A binder for this site on the Nonomuraea UPF0102 protein E1294_51640 had to fit two kinds of surface at once: a helix that mixed nonpolar and polar side chains, and a neighboring strand whose backbone offered hydrogen bonds. The binder was a nanobody, numbered sequentially along its chain, as was the target. All structures and outcomes here were computed predictions, not measured in the laboratory.

Target: MPANKRLDLGRQGEQLAVTYLEAQGMKVIERNWRCRHGEIDVIAEEGPSLIVVEVKTRSATSHGTALEGVSRAKLARLHMLAAKWLATQQRTFDTVRVDVIALERFAGDFALRHIRGAI

Starting nanobody: QVQLVESGGGLVQAGGSLRLSCAASGFTSSIYRMAWFRRAPGKEREFVAAIIPIDDRRFYTDSVKGRFTISRDHAKNTVSLQMNSLRPEDTAVYYCAAVRAGGTLLSDGGYWGQGTRVTVSA

Structure prediction before any mutation:
Amino acid sequence: MPANKRLDLGRQGEQLAVTYLEAQGMKVIERNWRCRHGEIDVIAEEGPSLIVVEVKTRSATSHGTALEGVSRAKLARLHMLAAKWLATQQRTFDTVRVDVIALERFAGDFALRHIRGAI
Amino acid sequence: QVQLVESGGGLVQAGGSLRLSCAASGFTSSIYRMAWFRRAPGKEREFVAAIIPIDDRRFYTDSVKGRFTISRDHAKNTVSLQMNSLRPEDTAVYYCAAVRAGGTLLSDGGYWGQGTRVTVSA
Repeated sequence: MPANKRLDLGRQGEQLAVTYLEAQGMKVIERNWRCRHGEIDVIAEEGPSLIVVEVKTRSATSHGTALEGVSRAKLARLHMLAAKWLATQQRTFDTVRVDVIALERFAGDFALRHIRGAI
Repeated sequence: QVQLVESGGGLVQAGGSLRLSCAASGFTSSIYRMAWFRRAPGKEREFVAAIIPIDDRRFYTDSVKGRFTISRDHAKNTVSLQMNSLRPEDTAVYYCAAVRAGGTLLSDGGYWGQGTRVTVSA
């Protein structure tokens, strides 16, 4: 097995986050969207809402909630990036929401927490 | 024809344990993302646990970490959920699900079982 697949916690965490989002009934539209101003981990829709998802993976000792790893500045940037992504689309959405999926390692496994509407 | 059949549900007192099993037929479960979901009365379906192929990496919703363990028996083509330290809020119908890489549970790549009821009394 390629060693980098076992060590790529971000990629594995993002893949699980996508699986989880789809199981919740969300449609994943894009992954790892990038523009010159930044990047969005997952873009999804839930009914009439656009959901911008930040996936945060922690591999070290636990010292807080998932929100400790996503700053207010990062959340504001995600709202700005959502607007830039929408400008490239011919679709409209009733609302835009930023969600955080936090993955924390424990005992060799991951715990998942979904914070809907982080801002 | 793919089938997922859950078993092992029942009534148990708080603090007790149950082991759910999901027998898969019509495919090799080791190449699918296998998951447990639950739906409590009056609530939406929620994720409980998943095991993904390759390294059997396991993921849990935060409220069950340290109490529930998902596992896969490759020889028997089964996926299990060991539920320890059960609480009344764990009361739900539990569903086994299989999702092909790149698929969704609502598309050609996803399969659901019929569910098994778990009731945890105070």

In the starting model, binder Arg58, Tyr60 and Asp62 formed backbone hydrogen bonds with the target strand at Phe110 and Leu112. Binder Arg33, Phe37, Phe47, Thr104 and Leu105 lay against the helix. Each candidate was made from, and compared with, the best design so far, called the incumbent.

## Candidate 1: Leu105 to Arg

Changing Leu105 to Arg in the binder's CDR3 loop gave a candidate that ranked far worse. Leucine had rested against target Ala23, whereas the variant could not be placed reliably. A long, charged side chain probably suited this small nonpolar spot poorly.

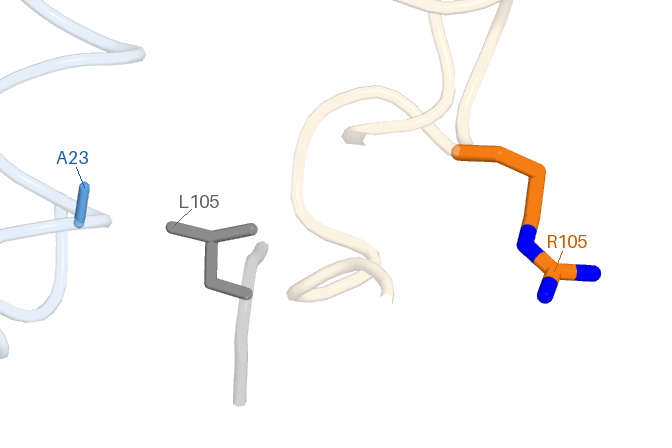
Leu105 to Arg is overlaid on the earlier pose near Ala23, with the old side chain gray, the new one orange and target residues blue. Each close-up shows one of several predicted models, with close polar atoms joined by dashes; only those that persist from model to model count as bonds in the text.

## Candidate 2: Pro53 to Val

Pro53 to Val, in CDR2, also ranked far worse. The proline had made no consistent target contact, so contacts did not explain why the variant lacked a dependable pose. Its ring restricts the backbone and may have held the loop in a useful shape.

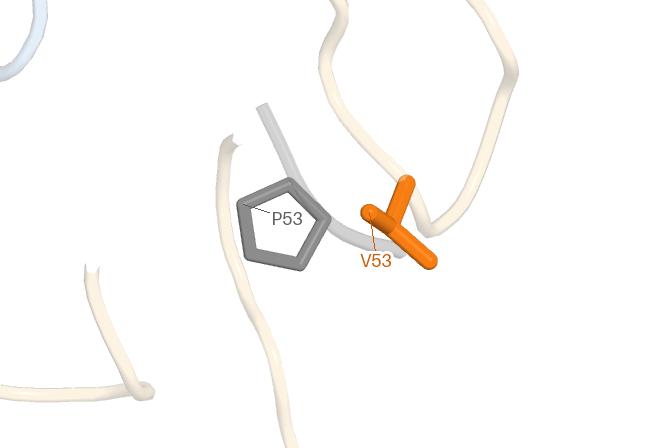
Pro53 to Val is shown with no target residue close enough to draw.

## Candidate 3: Leu105 to Ile

With Leu105 to Ile, the design ranked about the same. The pose shifted, and residue 105 traded target Ala23 for packing against Thr19 and a backbone hydrogen bond to Glu22. Among other changes, binder Phe47 reached target Leu16 and Leu112, while binder Lys65 lost its salt bridge to Glu104. A similar nonpolar side chain seemed acceptable, but leucine stayed.

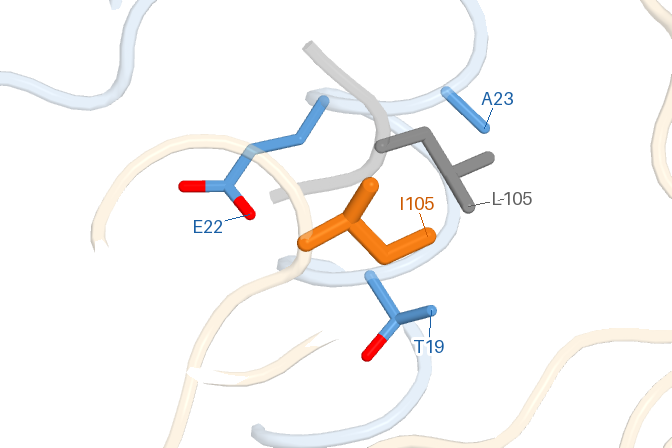
Leu105 to Ile appears beside target Thr19, Glu22 and Ala23.

## Candidate 4: Phe59 to Lys

The CDR2 edit Phe59 to Lys ranked far worse. The ring had bridged target Leu16 on the helix and Phe110 on the strand, and with lysine no convincing complex emerged. The likely cost was losing a broad nonpolar surface while bringing a charge between hydrophobic groups.

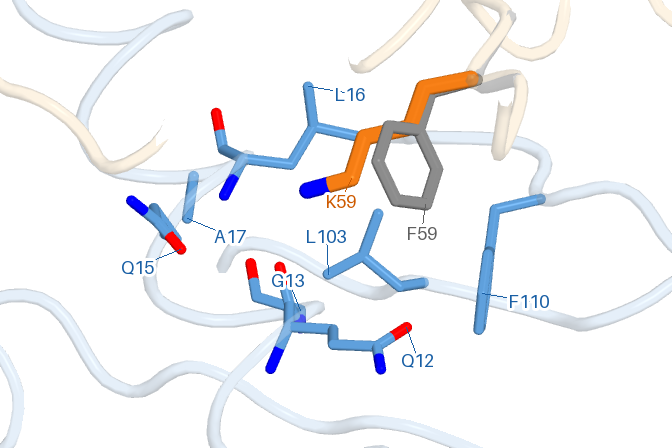
Phe59 to Lys is overlaid on the earlier pose among target residues including Leu16, Leu103 and Phe110.

## Candidate 5: Leu105 to Asp

Leu105 to Asp ranked far worse than the incumbent. As with arginine, a model with leucine against target Ala23 gave way to an uncertain pose. Nearby target Glu22 might have repelled aspartate, but the failure of both charges, alongside tolerance of isoleucine, suggested a need for nonpolar character.

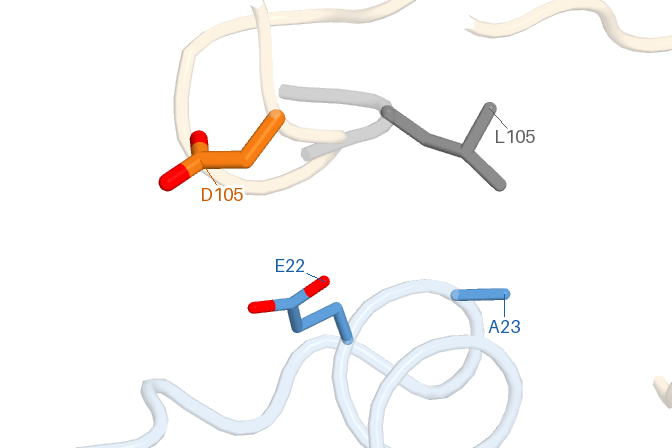
Leu105 to Asp is overlaid on the earlier pose near target Glu22 and Ala23.

## Candidate 6: Ala50 to Leu

Changing Ala50 to Leu in CDR2 left the ranking essentially level. Alanine had only grazed target Leu16, and leucine packed against it, but binder Arg33 lost its hydrogen bond to target Thr19. Gains and losses may have cancelled, and the starting design remained the incumbent.

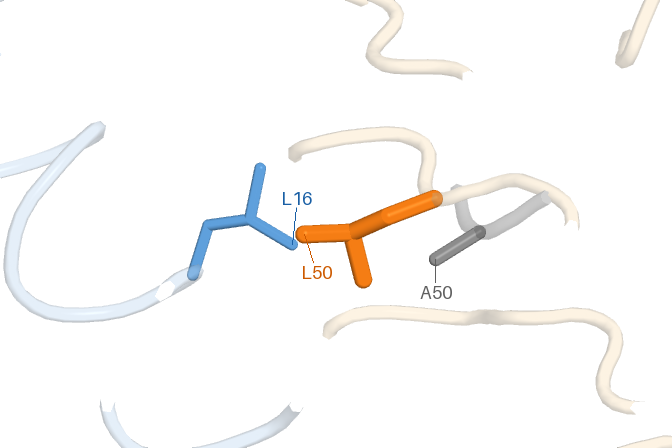
Ala50 to Leu is shown next to target Leu16.

## Candidate 7: Tyr32 to Asp

Tyr32 to Asp, in CDR1, ranked far better and became the incumbent. Tyrosine had made no lasting contact, and aspartate only brushed target Gln15, so direct contact explained little.

The pose shifted, however. Binder Asp55 gained a hydrogen bond to target Gln12, and binder Phe47 packed against Leu112. Binder Arg57 met target Leu9 and was no longer close to the like charge of target Arg105. In exchange, binder Arg33 stopped packing against Thr19, and binder Asp62 lost its backbone bond to Leu112. The benefit plausibly came from this resettling of the whole interface.

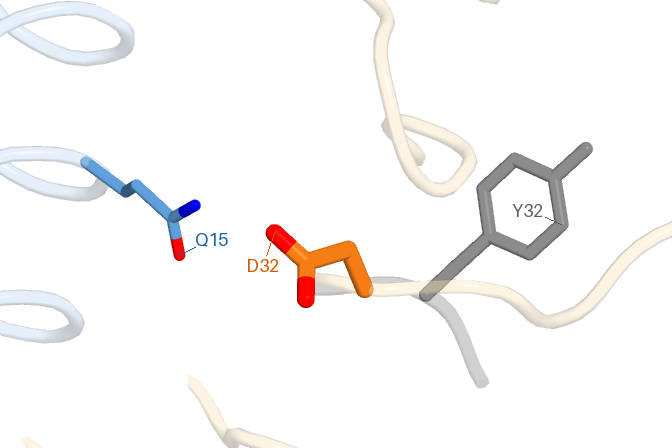
Tyr32 to Asp is shown near target Gln15, with the old binder laid onto the new pose.

## Candidate 8: Arg33 to Ala

With Asp32 carried forward, the adjacent edit Arg33 to Ala ranked worse. Arginine had hydrogen bonded to target Gln15 and Thr19 and lain against Gln15, while alanine kept no regular contact. A methyl group was apparently too short to reach the helix, and new packing between binder Phe47 and target Leu16 did not compensate.

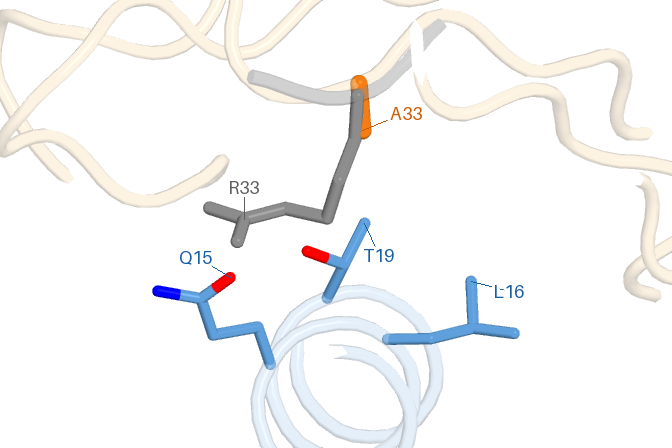
Arg33 to Ala appears with target Gln15, Leu16 and Thr19.

## Candidate 9: Arg58 to Tyr

The candidate carrying Arg58 to Tyr in CDR2 ranked far worse. Tyrosine preserved both the packing against target Asp109 and the backbone bond to Phe110. Binder Arg57 lost contact with Phe110, although binder Phe37 and Phe47 gained helix contacts. These changes did not readily explain so large a drop; removing a flexible, positive side chain beside acidic Asp109 may have contributed.

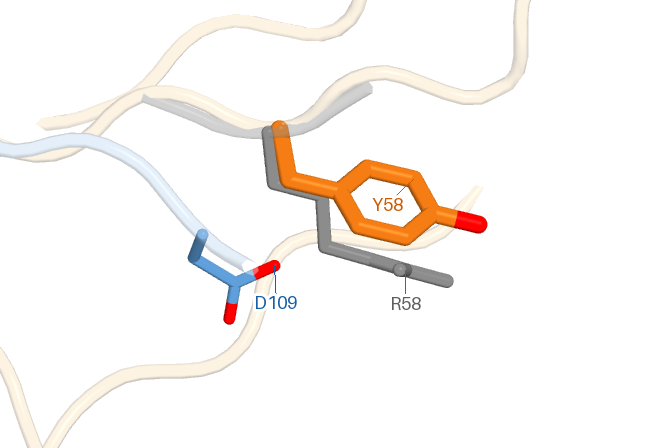
Arg58 to Tyr is shown beside target Asp109.

## Candidate 10: Arg33 to Ile

Arg33 to Ile ranked better and joined Asp32 in the incumbent. Isoleucine gave up the hydrogen bonds to target Gln15 and Thr19 but packed against both Gln15 and Leu16, and binder Thr104 gained contact with target Val18. Taken with the alanine result, this suggested that covering the helix mattered more here than hydrogen bonding, which must compete with water.

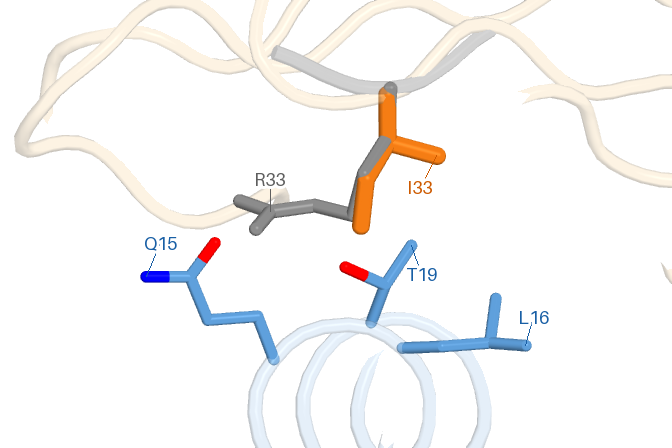
Arg33 to Ile appears with target Gln15, Leu16 and Thr19.

## Candidate 11: Thr104 to Ser

Thr104 to Ser, in CDR3, ranked level with the new incumbent and was not adopted. Serine kept the hydrogen bond to target Glu22 but, lacking threonine's methyl group, lost the packing against Val18. That contact therefore seemed to contribute little.

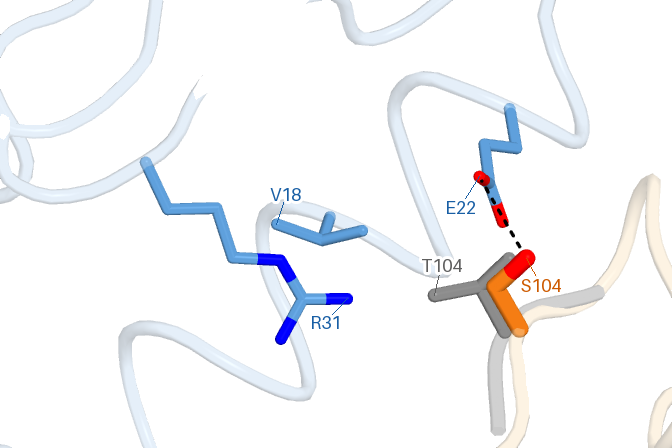
Thr104 to Ser is shown with target Val18, Glu22 and Arg31.

## Candidate 12: Leu106 to Asn

The ranking hardly moved for Leu106 to Asn in CDR3, so leucine was retained. Both residues lay against target Glu22 and bonded to it through their backbone, an interaction that requires no particular side chain. Added packing between binder Leu105 and Glu22 brought no evident advantage.

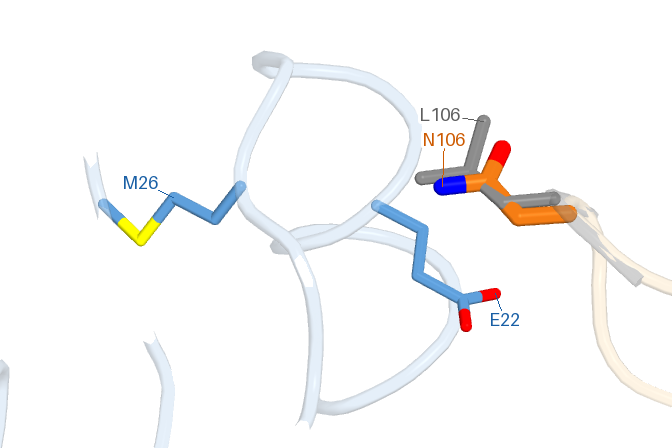
Leu106 to Asn appears near target Glu22 and Met26.

## Candidate 13: Leu105 to Ile

Tried again alongside Asp32 and Ile33, Leu105 to Ile ranked about the same and was not kept. Isoleucine retained contact with target Thr19 and the backbone bond to Glu22, while packing against Glu22 instead of Ala23. Binder Thr104 lost its contact with target Val18. Either aliphatic shape appeared to cover this stretch of helix adequately.

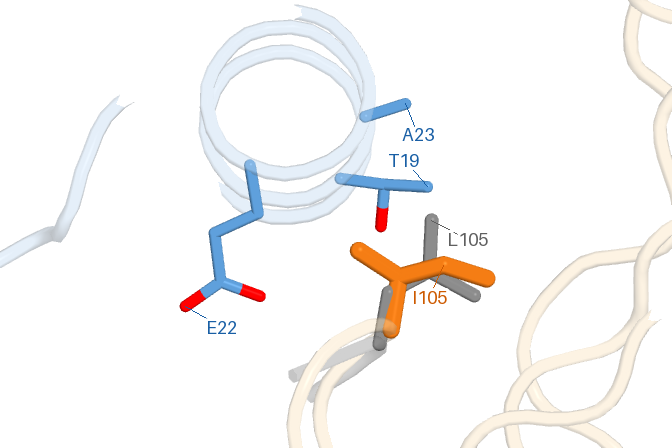
Leu105 to Ile is shown with target Thr19, Glu22 and Ala23.

## Candidate 14: Arg58 to Lys

Arg58 to Lys ranked on a par with the incumbent, which stood. Lysine maintained the packing against target Asp109 and the backbone bond to Phe110, but lost the salt bridge that arginine made to Asp109 in this incumbent. The bridge itself thus seemed dispensable, although the contrast with tyrosine pointed to a preference for a flexible, positive side chain.

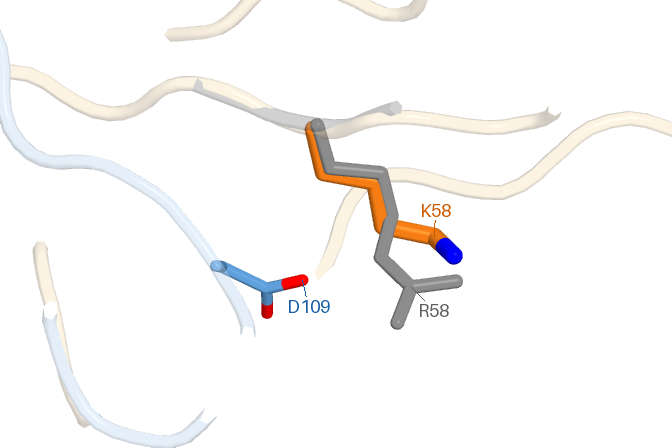
Arg58 to Lys appears beside target Asp109.

## Candidate 15: Arg57 to Trp

Changing Arg57 to Trp in CDR2 made no clear difference to the ranking, and arginine stayed. Both side chains lay against target Leu9 and Phe110, but tryptophan packed against Gln12 where arginine had formed a hydrogen bond. The broad ring may have repaid the lost bond with extra surface contact.

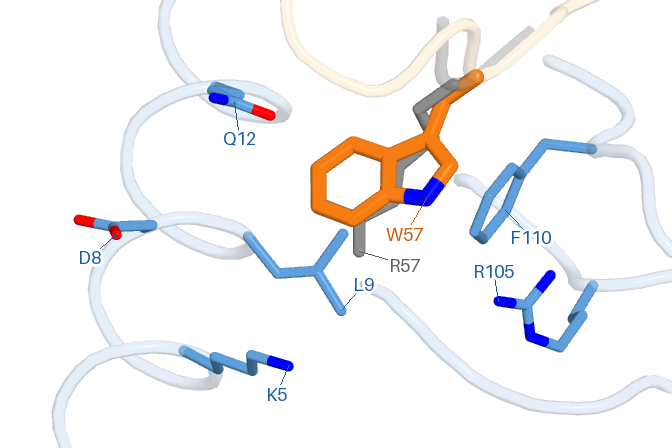
Arg57 to Trp is shown among target residues including Leu9, Gln12 and Phe110.

## Candidate 16: Leu106 to Arg

Leu106 to Arg ranked about the same and was set aside. The packing and backbone bond to target Glu22 persisted. Nonpolar, neutral polar and positive residues had now fared alike here, consistent with a role played mainly by the backbone.

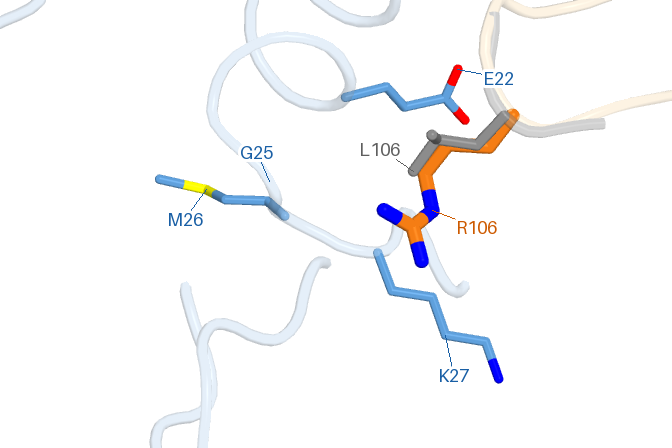
Leu106 to Arg appears with target Glu22, Gly25, Met26 and Lys27.

## Candidate 17: Ala50 to Trp

With Ala50 to Trp, the candidate ranked far worse. Alanine had sat just within reach of target Leu16, and the variant had no trustworthy pose. Since leucine had been tolerated in the starting design, the space probably allowed moderate growth but not a rigid double ring.

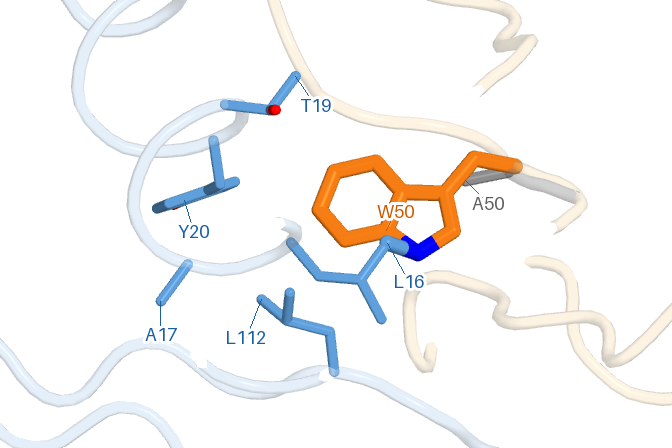
Ala50 to Trp is shown among target Leu16, Ala17, Thr19, Tyr20 and Leu112.

## The resulting design

The best design carried Tyr32 to Asp and Arg33 to Ile. It ranked far better than the start, and its interface was predicted with confidence.

Final nanobody: QVQLVESGGGLVQAGGSLRLSCAASGFTSSIDIMAWFRRAPGKEREFVAAIIPIDDRRFYTDSVKGRFTISRDHAKNTVSLQMNSLRPEDTAVYYCAAVRAGGTLLSDGGYWGQGTRVTVSA

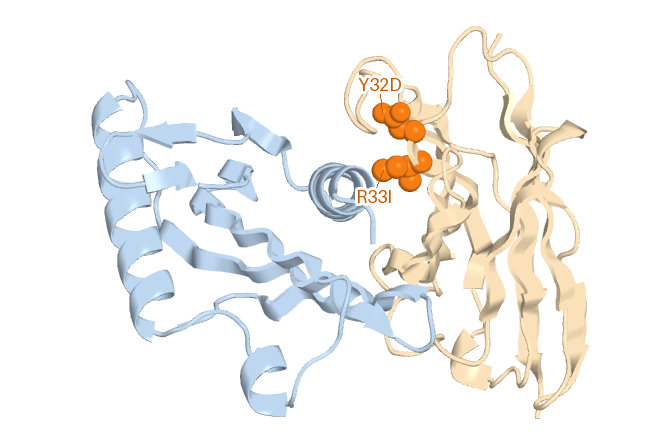
The final complex shows the target in pale blue and the binder in pale orange, with side chains that differ from the start as orange spheres.

The predictions favored a binder that paired with the target strand through the backbone of Arg58 and Tyr60 and covered the helix with nonpolar side chains. Binder Phe59 spanned target Leu16, Leu103 and Phe110, while framework Phe37, Phe47 and Trp112, never edited, met target Tyr20, Ala23 and Leu112 between them. Polar contacts joined binder Asp55 and Arg57 to target Gln12, and CDR3 to target Glu22.

Among the binder residues tried, the models preferred aspartate at 32, isoleucine at 33, proline at 53, arginine or lysine at 58, phenylalanine at 59, and leucine or isoleucine at 105. Positions 57, 104 and 106 tolerated the alternatives tested. For predicted binding, the edits to avoid were a charge at 105, lysine at 59, tyrosine at 58, valine at 53, truncation to alanine at 33, and the bulk of tryptophan at 50.